Side-chain changes in a minibinder against a bacterial SnoaL-like protein

The target was a bacterial SnoaL-like domain-containing protein, represented by a sequence that may cover only one domain: MELWELIARERIRDTLARYNWSGDAGRLDGLAETFCVDGVLEIRGIAPLNGRSEIAAFLGGVTGRVAVHAGVKPIVRHNVANVLFTEVTPGQARVDSYFTVVTHIGLDHCGRYRDLLVSEDDAWLLKHRKVSTDWAAPESAMAREPSGAQ

Its site combined a hydrophobic patch, formed by a loop and the following helix, with charged residues around the rim and a loop near the C-terminus.

The starting design was a minibinder of 71 residues: MAEEMSEEELLERIEAAIRLIGKFAKELIKVAKKGKSKKKKKKMKRLEQAIEFALYALISFLKQYIKKKSQ

Folding the sequences together gives this model.
């Protein structure tokens, strides 16, 4: 493995961490900045969120809804594991990972990220993130499956 | 500063929330016109939830904007 790829992989891991650290802290500007200006967040089952402003706006609504539902100080921790680089080039990378979310209810939900990142001035930013929730606890306010499904 | 967002950023977020509500509502109508199935019923409920999130965001940003203008 060449040195440029090692550096790229580490910078990408930092970007993935900053996304969740920012989101878990409610710092939506910091979350949005992990994306390219024209980056896309795609959540399974709804139309994609295009650009930083749509991403920050939508996730702000999710955060607000969770705070109202919880009635207590919510703790949110997204833990990313099994980070798998499926493509790495000097200009772009594809990365798959698992996420597990812990909240005041304990294990809240889990799923997968499927990411395309691009290199911009030695930063690695999310060009496209696809989010799929594979399981959610019945008590989850963030990811509870609507009726008919469960 | 504790304010966090400029007036310009708040207006951009408000516009984004409005666009999201419109986009999700249009998708909901399109799904509703295609007939009924368990898969489409689930998708319509996911879109309803997404609209709710975008509405919460819009209300929150509007409150922040009004508060900022009253200072």
């Amino acid at each position: 493995m060449e040195l440029w790829e090692l550096i790229a992989r580490e910078r990408i891991r930092d970007t993935l961490a900053r996304y969740n650290w920012s989101g878990d802290a409610g710092r939506l500007d910091g979350l949005a900045e992990t994306f390219c200006v024209d980056g896309v967040l795609e959540i399974r089952g709804i139309a994609p969120l295009n650009g930083r402003s749509e991403i920050a706006a939508f996730l702000g609504g999710v955060t607000g809804r969770v705070a109202v539902h919880a009635g207590v100080k919510p703790i949110v921790r997204h833990n990313v594991a099994n980070v798998l680089f499926t493509e790495v080039t000097p200009g772009q990378a594809r990365v798959d990972s698992y996420f597990t979310v812990v909240t005041h209810i304990g294990l809240d939900h889990c799923g997968r990220y499927r990411d395309l990142l691009v290199s911009e001035d030695d930063a690695w930013l999310l060009k496209h993130r696809k989010v799929s929730t594979d399981w959610a606890a019945p008590e989850s306010a963030m990811a509870r499956e609507p009726s008919g499904a469960q | 500063m504790a304010e966090e967002m400029s007036e310009e950023e708040l207006l951009e977020r408000i516009e984004a929330a409005i666009r999201l509500i419109g986009k999700f509502a249009k998708e909901l109508i399109k799904v509703a016109k295609k007939g009924k199935s368990k898969k489409k019923k689930k998708k319509m409920k996911r879109l309803e939830q997404a609209i709710e999130f975008a509405l919460y965001a819009l209300i929150s940003f509007l409150k922040q904007y009004i508060k900022k203008k009253s200072q």

Binding was never measured, and every structure and effect described here came from computational prediction.

At the outset, binder L20 and F24 in the first helix, with L47, A50 and F53 in the second, covered the patch around target I46 and F58. At the rim, binder R13 formed a salt bridge with target D29, binder R19 and K23 with target E54, binder E52 with target R65, and binder K42 and R46 with target E145. Each candidate was made from the working design, the best obtained so far, and compared with it.

When A17V, S37K and R46K were introduced, the prediction was looser binding. Binder position 46 exchanged its salt bridge to target E145 for a backbone hydrogen bond to target R44 and packing against target G45, while binder K42 also lost its bridge. Binder position 17 still only grazed target A57, and loop position 37 remained unengaged. The lost charge pairing may have mattered, but no mutation could be blamed individually.

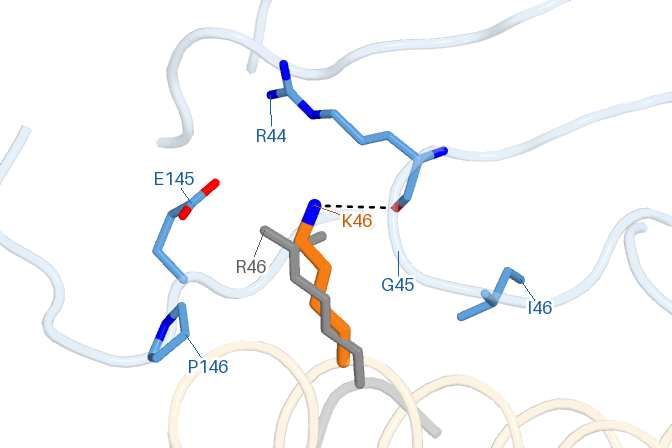
R46K near target R44, G45 and E145, with the old side chain in gray, the new one in orange and target residues in blue. Only one of the repeated predictions is pictured each time, with dashes for its possible hydrogen bonds; the text counts only contacts that most of the models share.

In a word, the predicted outcome of E27Q was better. The glutamine kept the hydrogen bond to the backbone of target A47 and added packing against target I46 and A47. A neutral amide probably lay against this nonpolar stretch more easily than a carboxylate. Although the salt bridges to target E145 and the contact of binder K45 with target P146 disappeared, this candidate became the working design.

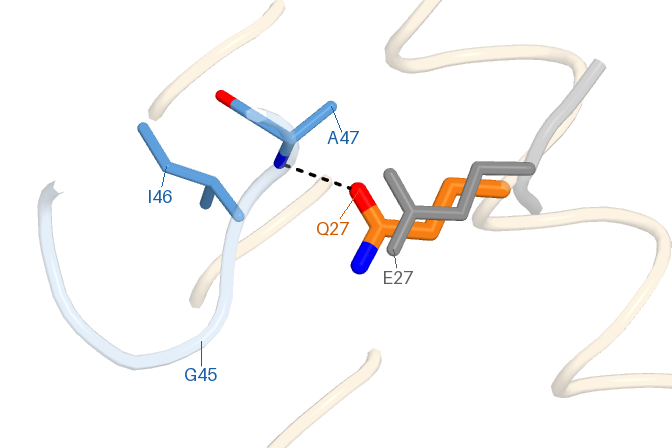
E27Q beside target G45, I46 and A47.

With R46E, A50M and F53Y, the binder was predicted to hold the target less firmly. Binder E46 removed a like-charge pairing with target R44 but only brushed target I46. The larger binder M50 and Y53 kept their predecessors' partners, including target F58, while binder Q27 stopped packing against target A47. New contacts with target G45 and P146 did not compensate, and the cause remained unclear.

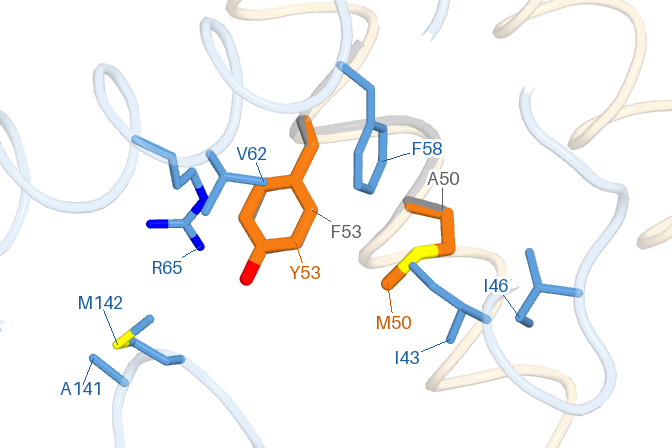
F53Y and A50M near target I46, F58, V62 and R65.

Introducing E3Q left predicted binding about steady. Neither side chain at this position in the binder's N-terminal loop made lasting contact with the target, and the working design was retained.

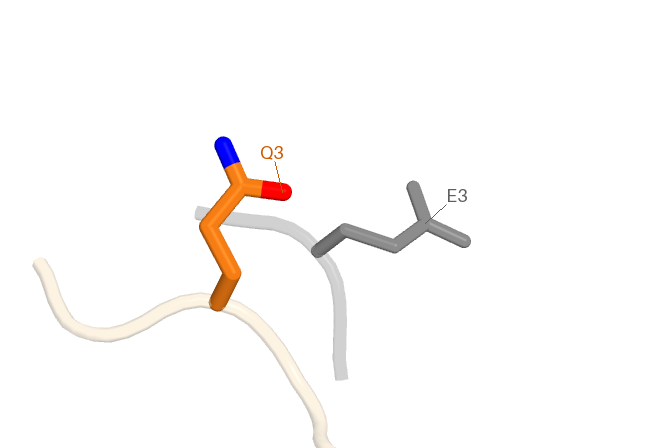
E3Q, with no target residue near enough to be drawn.

The computed verdict on F24L was much worse. Binder F24 had rested against target I46, A47 and F58, whereas the leucine variant could not be placed reliably. Leucine is also hydrophobic, so the size and flat face of the aromatic ring were probably what suited this patch.

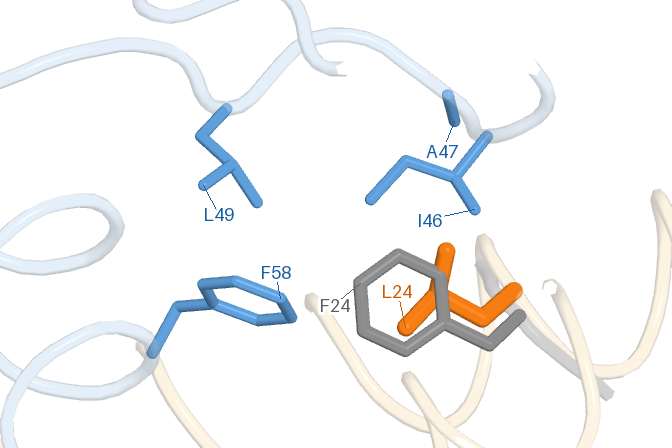
F24L with target I46, A47, L49 and F58.

Carrying E3Q, K42D and K43Q, the binder gripped the target more firmly in the prediction. Where binder K42 had been unengaged, D42 formed a salt bridge with target R144 and both hydrogen bonded and packed with target S147. Binder Q43 turned a glancing contact with target G45 into a backbone hydrogen bond, and binder Q27 bonded to that backbone too. Binder K45 settled against target R144 despite their like charges. Since E3Q alone had been neutral, the gain probably arose in the second helix, though K42D and K43Q were not separated. All three mutations entered the working design.

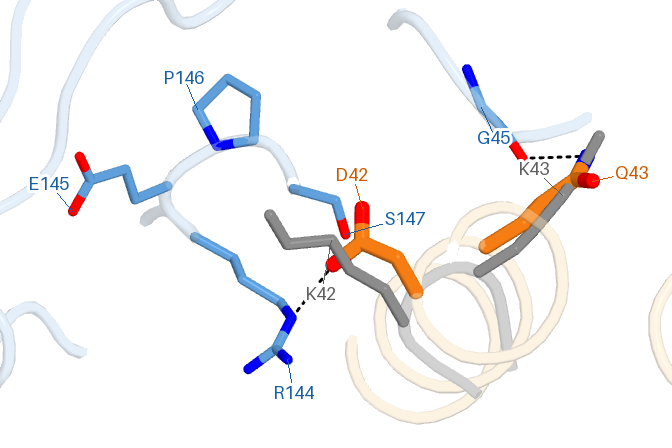
K42D and K43Q near target G45, R144 and S147.

Once M1S was introduced, modelled binding stayed much the same. The binder's first residue had no persistent target contact in either form, and the mutation was not kept.

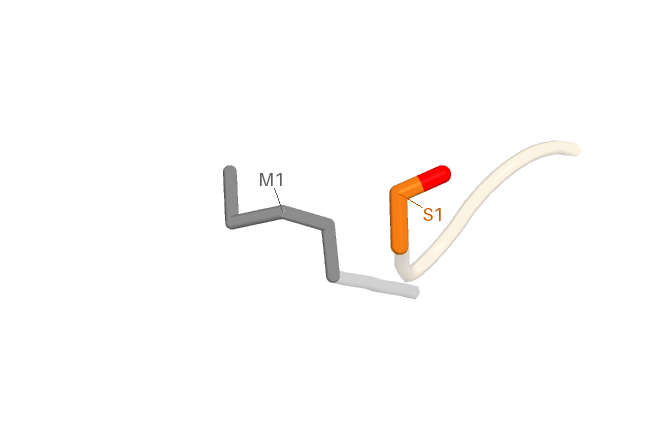
M1S, with no target residue within drawing distance.

Summed up in a word, the predicted effect of K23R was neutral. Arginine preserved the lysine's salt bridge to target E54 and its hydrogen bond to the backbone of target P48, adding contact with target A47. Either positive side chain appeared adequate, and lysine stayed.

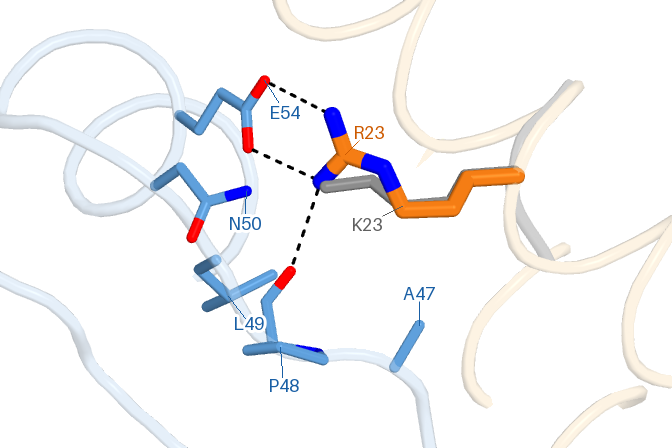
K23R beside target A47, P48 and E54.

With F24V, R46D and F53K, the predicted hold on the target was far weaker, and no dependable pose emerged. Binder R46 had made only marginal contacts, but binder F24 and F53 had both lain against target F58, the latter also meeting target G61, V62, R65 and M142. Removing both rings plausibly dismantled the hydrophobic centre, although the individual effects were unresolved.

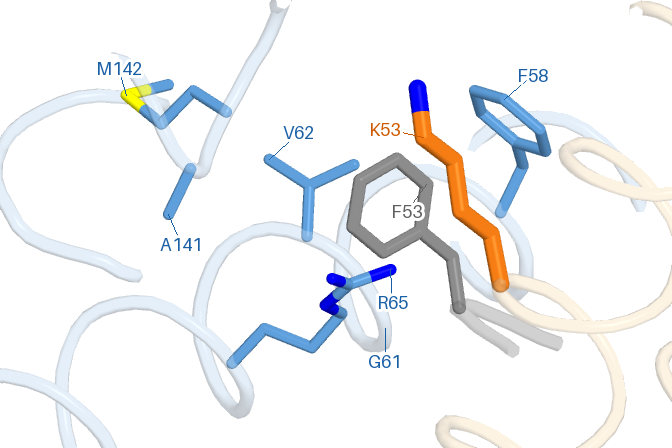
F53K among target F58, G61, V62, R65 and M142.

When A16Q was introduced, much looser binding was predicted. The alanine, in the binder's first helix, had fitted against target S53 and E54, while glutamine retained only the former. Binder E12 gained a hydrogen bond to target S53, but binder Q27 lost its bond to target G45 and binder Y56 left target G64. These distant losses suggested that extra bulk at a close approach had shifted the binder.

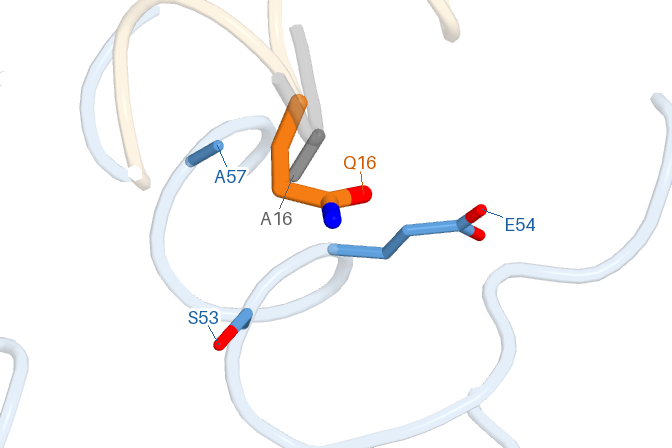
A16Q near target S53, E54 and A57.

Taken together, R19K, A50L and F61W were computed to be far worse. The original binder residues had, respectively, paired with target E54, nestled against target I46 and F58, and touched target A57. Crowding by the larger leucine and tryptophan was possible, but without a trustworthy pose the cause could not be assigned.

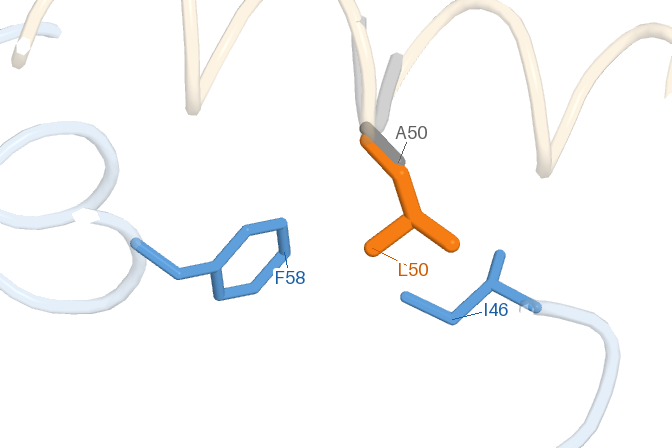
A50L laid onto the earlier design's pose, beside target I46 and F58.

With F53I, the binder was expected to hold the target about as firmly. Isoleucine kept the contacts with target F58, G61, V62 and R65, and traded target M142 for E145. Backbone hydrogen bonds to target G64 and R144 appeared elsewhere, while some packing on the target's C-terminal loop was lost. A ring thus seemed dispensable here, although the working design kept F53.

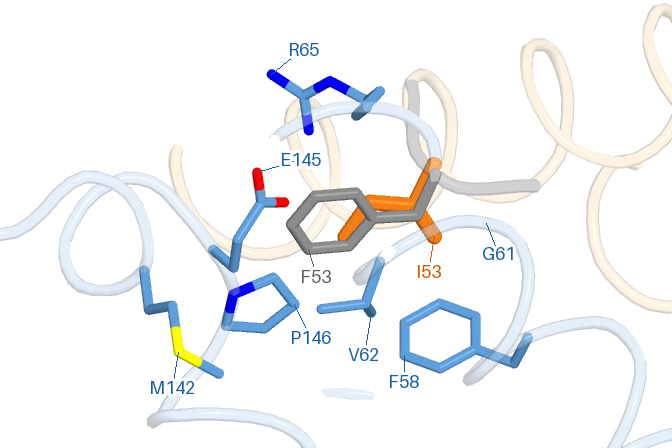
F53I near target F58, V62, R65, M142 and E145.

Introducing M1S, R46A and F53I together also gave steady predicted binding. Binder S1 stayed unengaged, A46 merely skimmed target I46, and binder I53 again covered the target helix from F58 to R65. This supported the tolerance for isoleucine, but the candidate was not adopted.

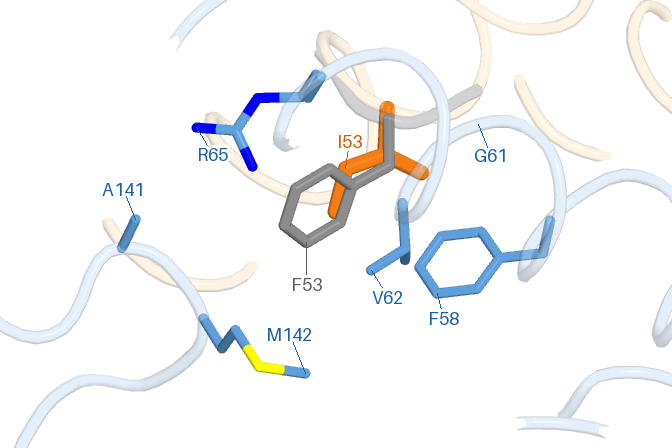
F53I with target F58, G61, V62, R65 and A141.

In short, the prediction for R19P, F24M and R46P was much worse. No credible complex was obtained, so the salt bridge from binder R19 to target E54 and the packing of binder F24 had no identifiable replacements. Proline lacks the backbone amide hydrogen that helices rely on and may have disturbed both binder helices, though losing the ring might have sufficed.

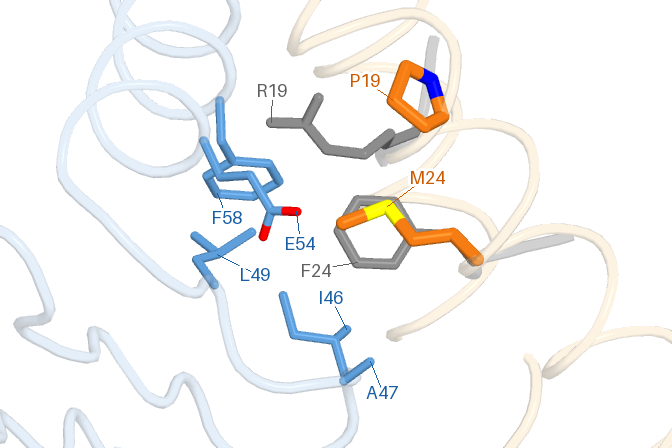
F24M and R19P near target I46, L49, E54 and F58.

Bearing E9H, L20Y and F53A, the binder had a far weaker predicted grip, and its placement was uncertain. Binder E9 had sat near the like-charged target D29, and binder L20 against target L49, E54 and F58. Any relief of repulsion was perhaps outweighed by a bulky tyrosine in that snug position, or by alanine leaving the target helix uncovered.

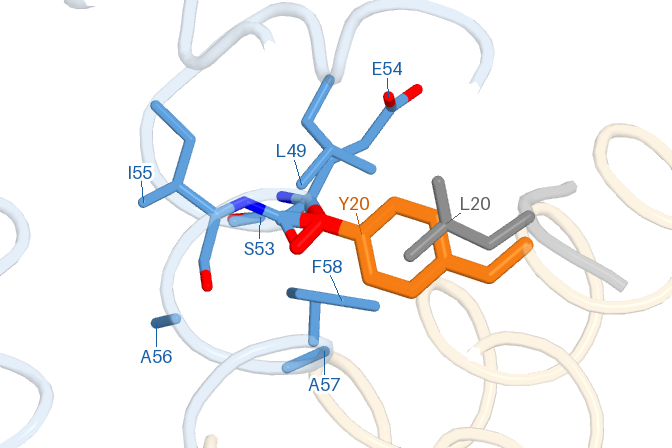
L20Y among target L49, E54, A57 and F58.

When R46A was introduced alone, computed binding was essentially unchanged. The arginine had only skirted target R44, I46 and the C-terminal loop, so there was apparently little to lose. Alanine still grazed target R44 and I46, and binder D42 gained a backbone hydrogen bond to target S147. The working design stood.

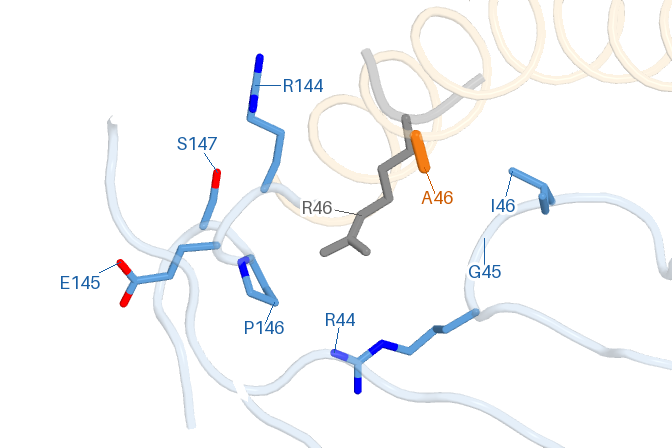
R46A near target R44, I46, R144 and E145.

The word for L47F, as predicted, was worse. Phenylalanine met target I46 as leucine had, but binder Q27 and Q43 lost their hydrogen bonds to target G45, and binder Y56 lost contact with target G64. The larger side chain may have pushed the binder away from the target loop, and it was not retained.

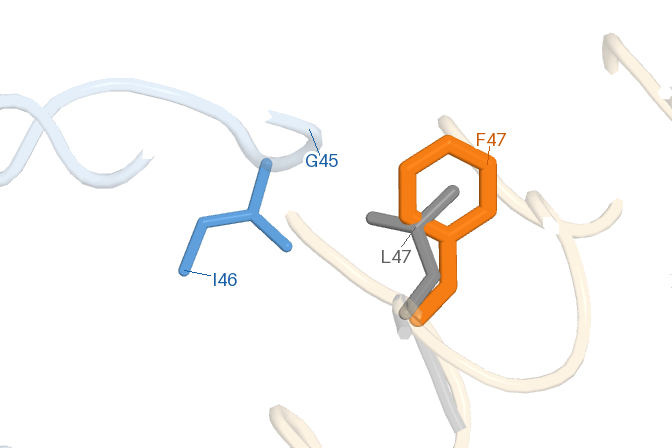
L47F beside target G45 and I46.

The best design overall carried E3Q, E27Q, K42D and K43Q. It had a confidently modelled interface and was predicted to be far better than the starting design.

Its sequence was: MAQEMSEEELLERIEAAIRLIGKFAKQLIKVAKKGKSKKKKDQMKRLEQAIEFALYALISFLKQYIKKKSQ

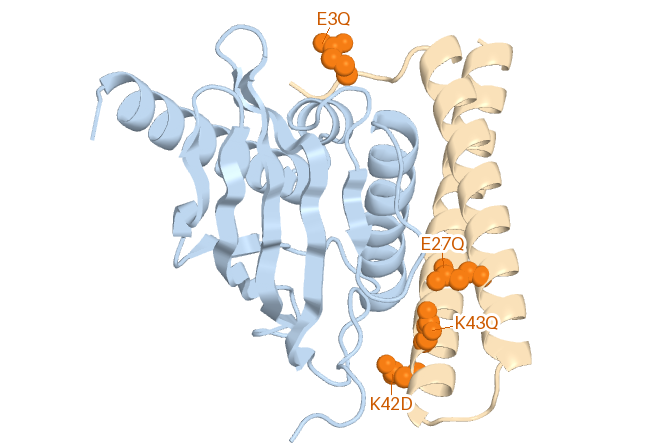
The final complex, with the target in pale blue, the binder in pale orange and side chains that differ from the start as orange spheres.

The predictions favored a closely fitted hydrophobic centre over target I46, L49 and F58, supplied by binder L20, F24, L47, A50 and F53. Binder position 24 appeared to need its aromatic ring, whereas position 53 accepted phenylalanine or isoleucine. Around this centre, the favored design placed neutral amides at binder positions 27 and 43 against the target backbone from G45 to A47, and an aspartate at binder position 42 near target R144, with the changes at 42 and 43 supported only jointly. It also retained positive binder residues facing target D29 and E54, and a negative one facing target R65.

Binder positions 1 and 3 tolerated the substitutions tried, as position 46 tolerated alanine. The predictions disfavored shrinking binder F24 and adding bulk at binder A16 or L47. Helical prolines, larger residues at binder positions 20 and 50, and alanine or lysine at binder position 53 also looked best avoided, although that evidence came only from combined mutations.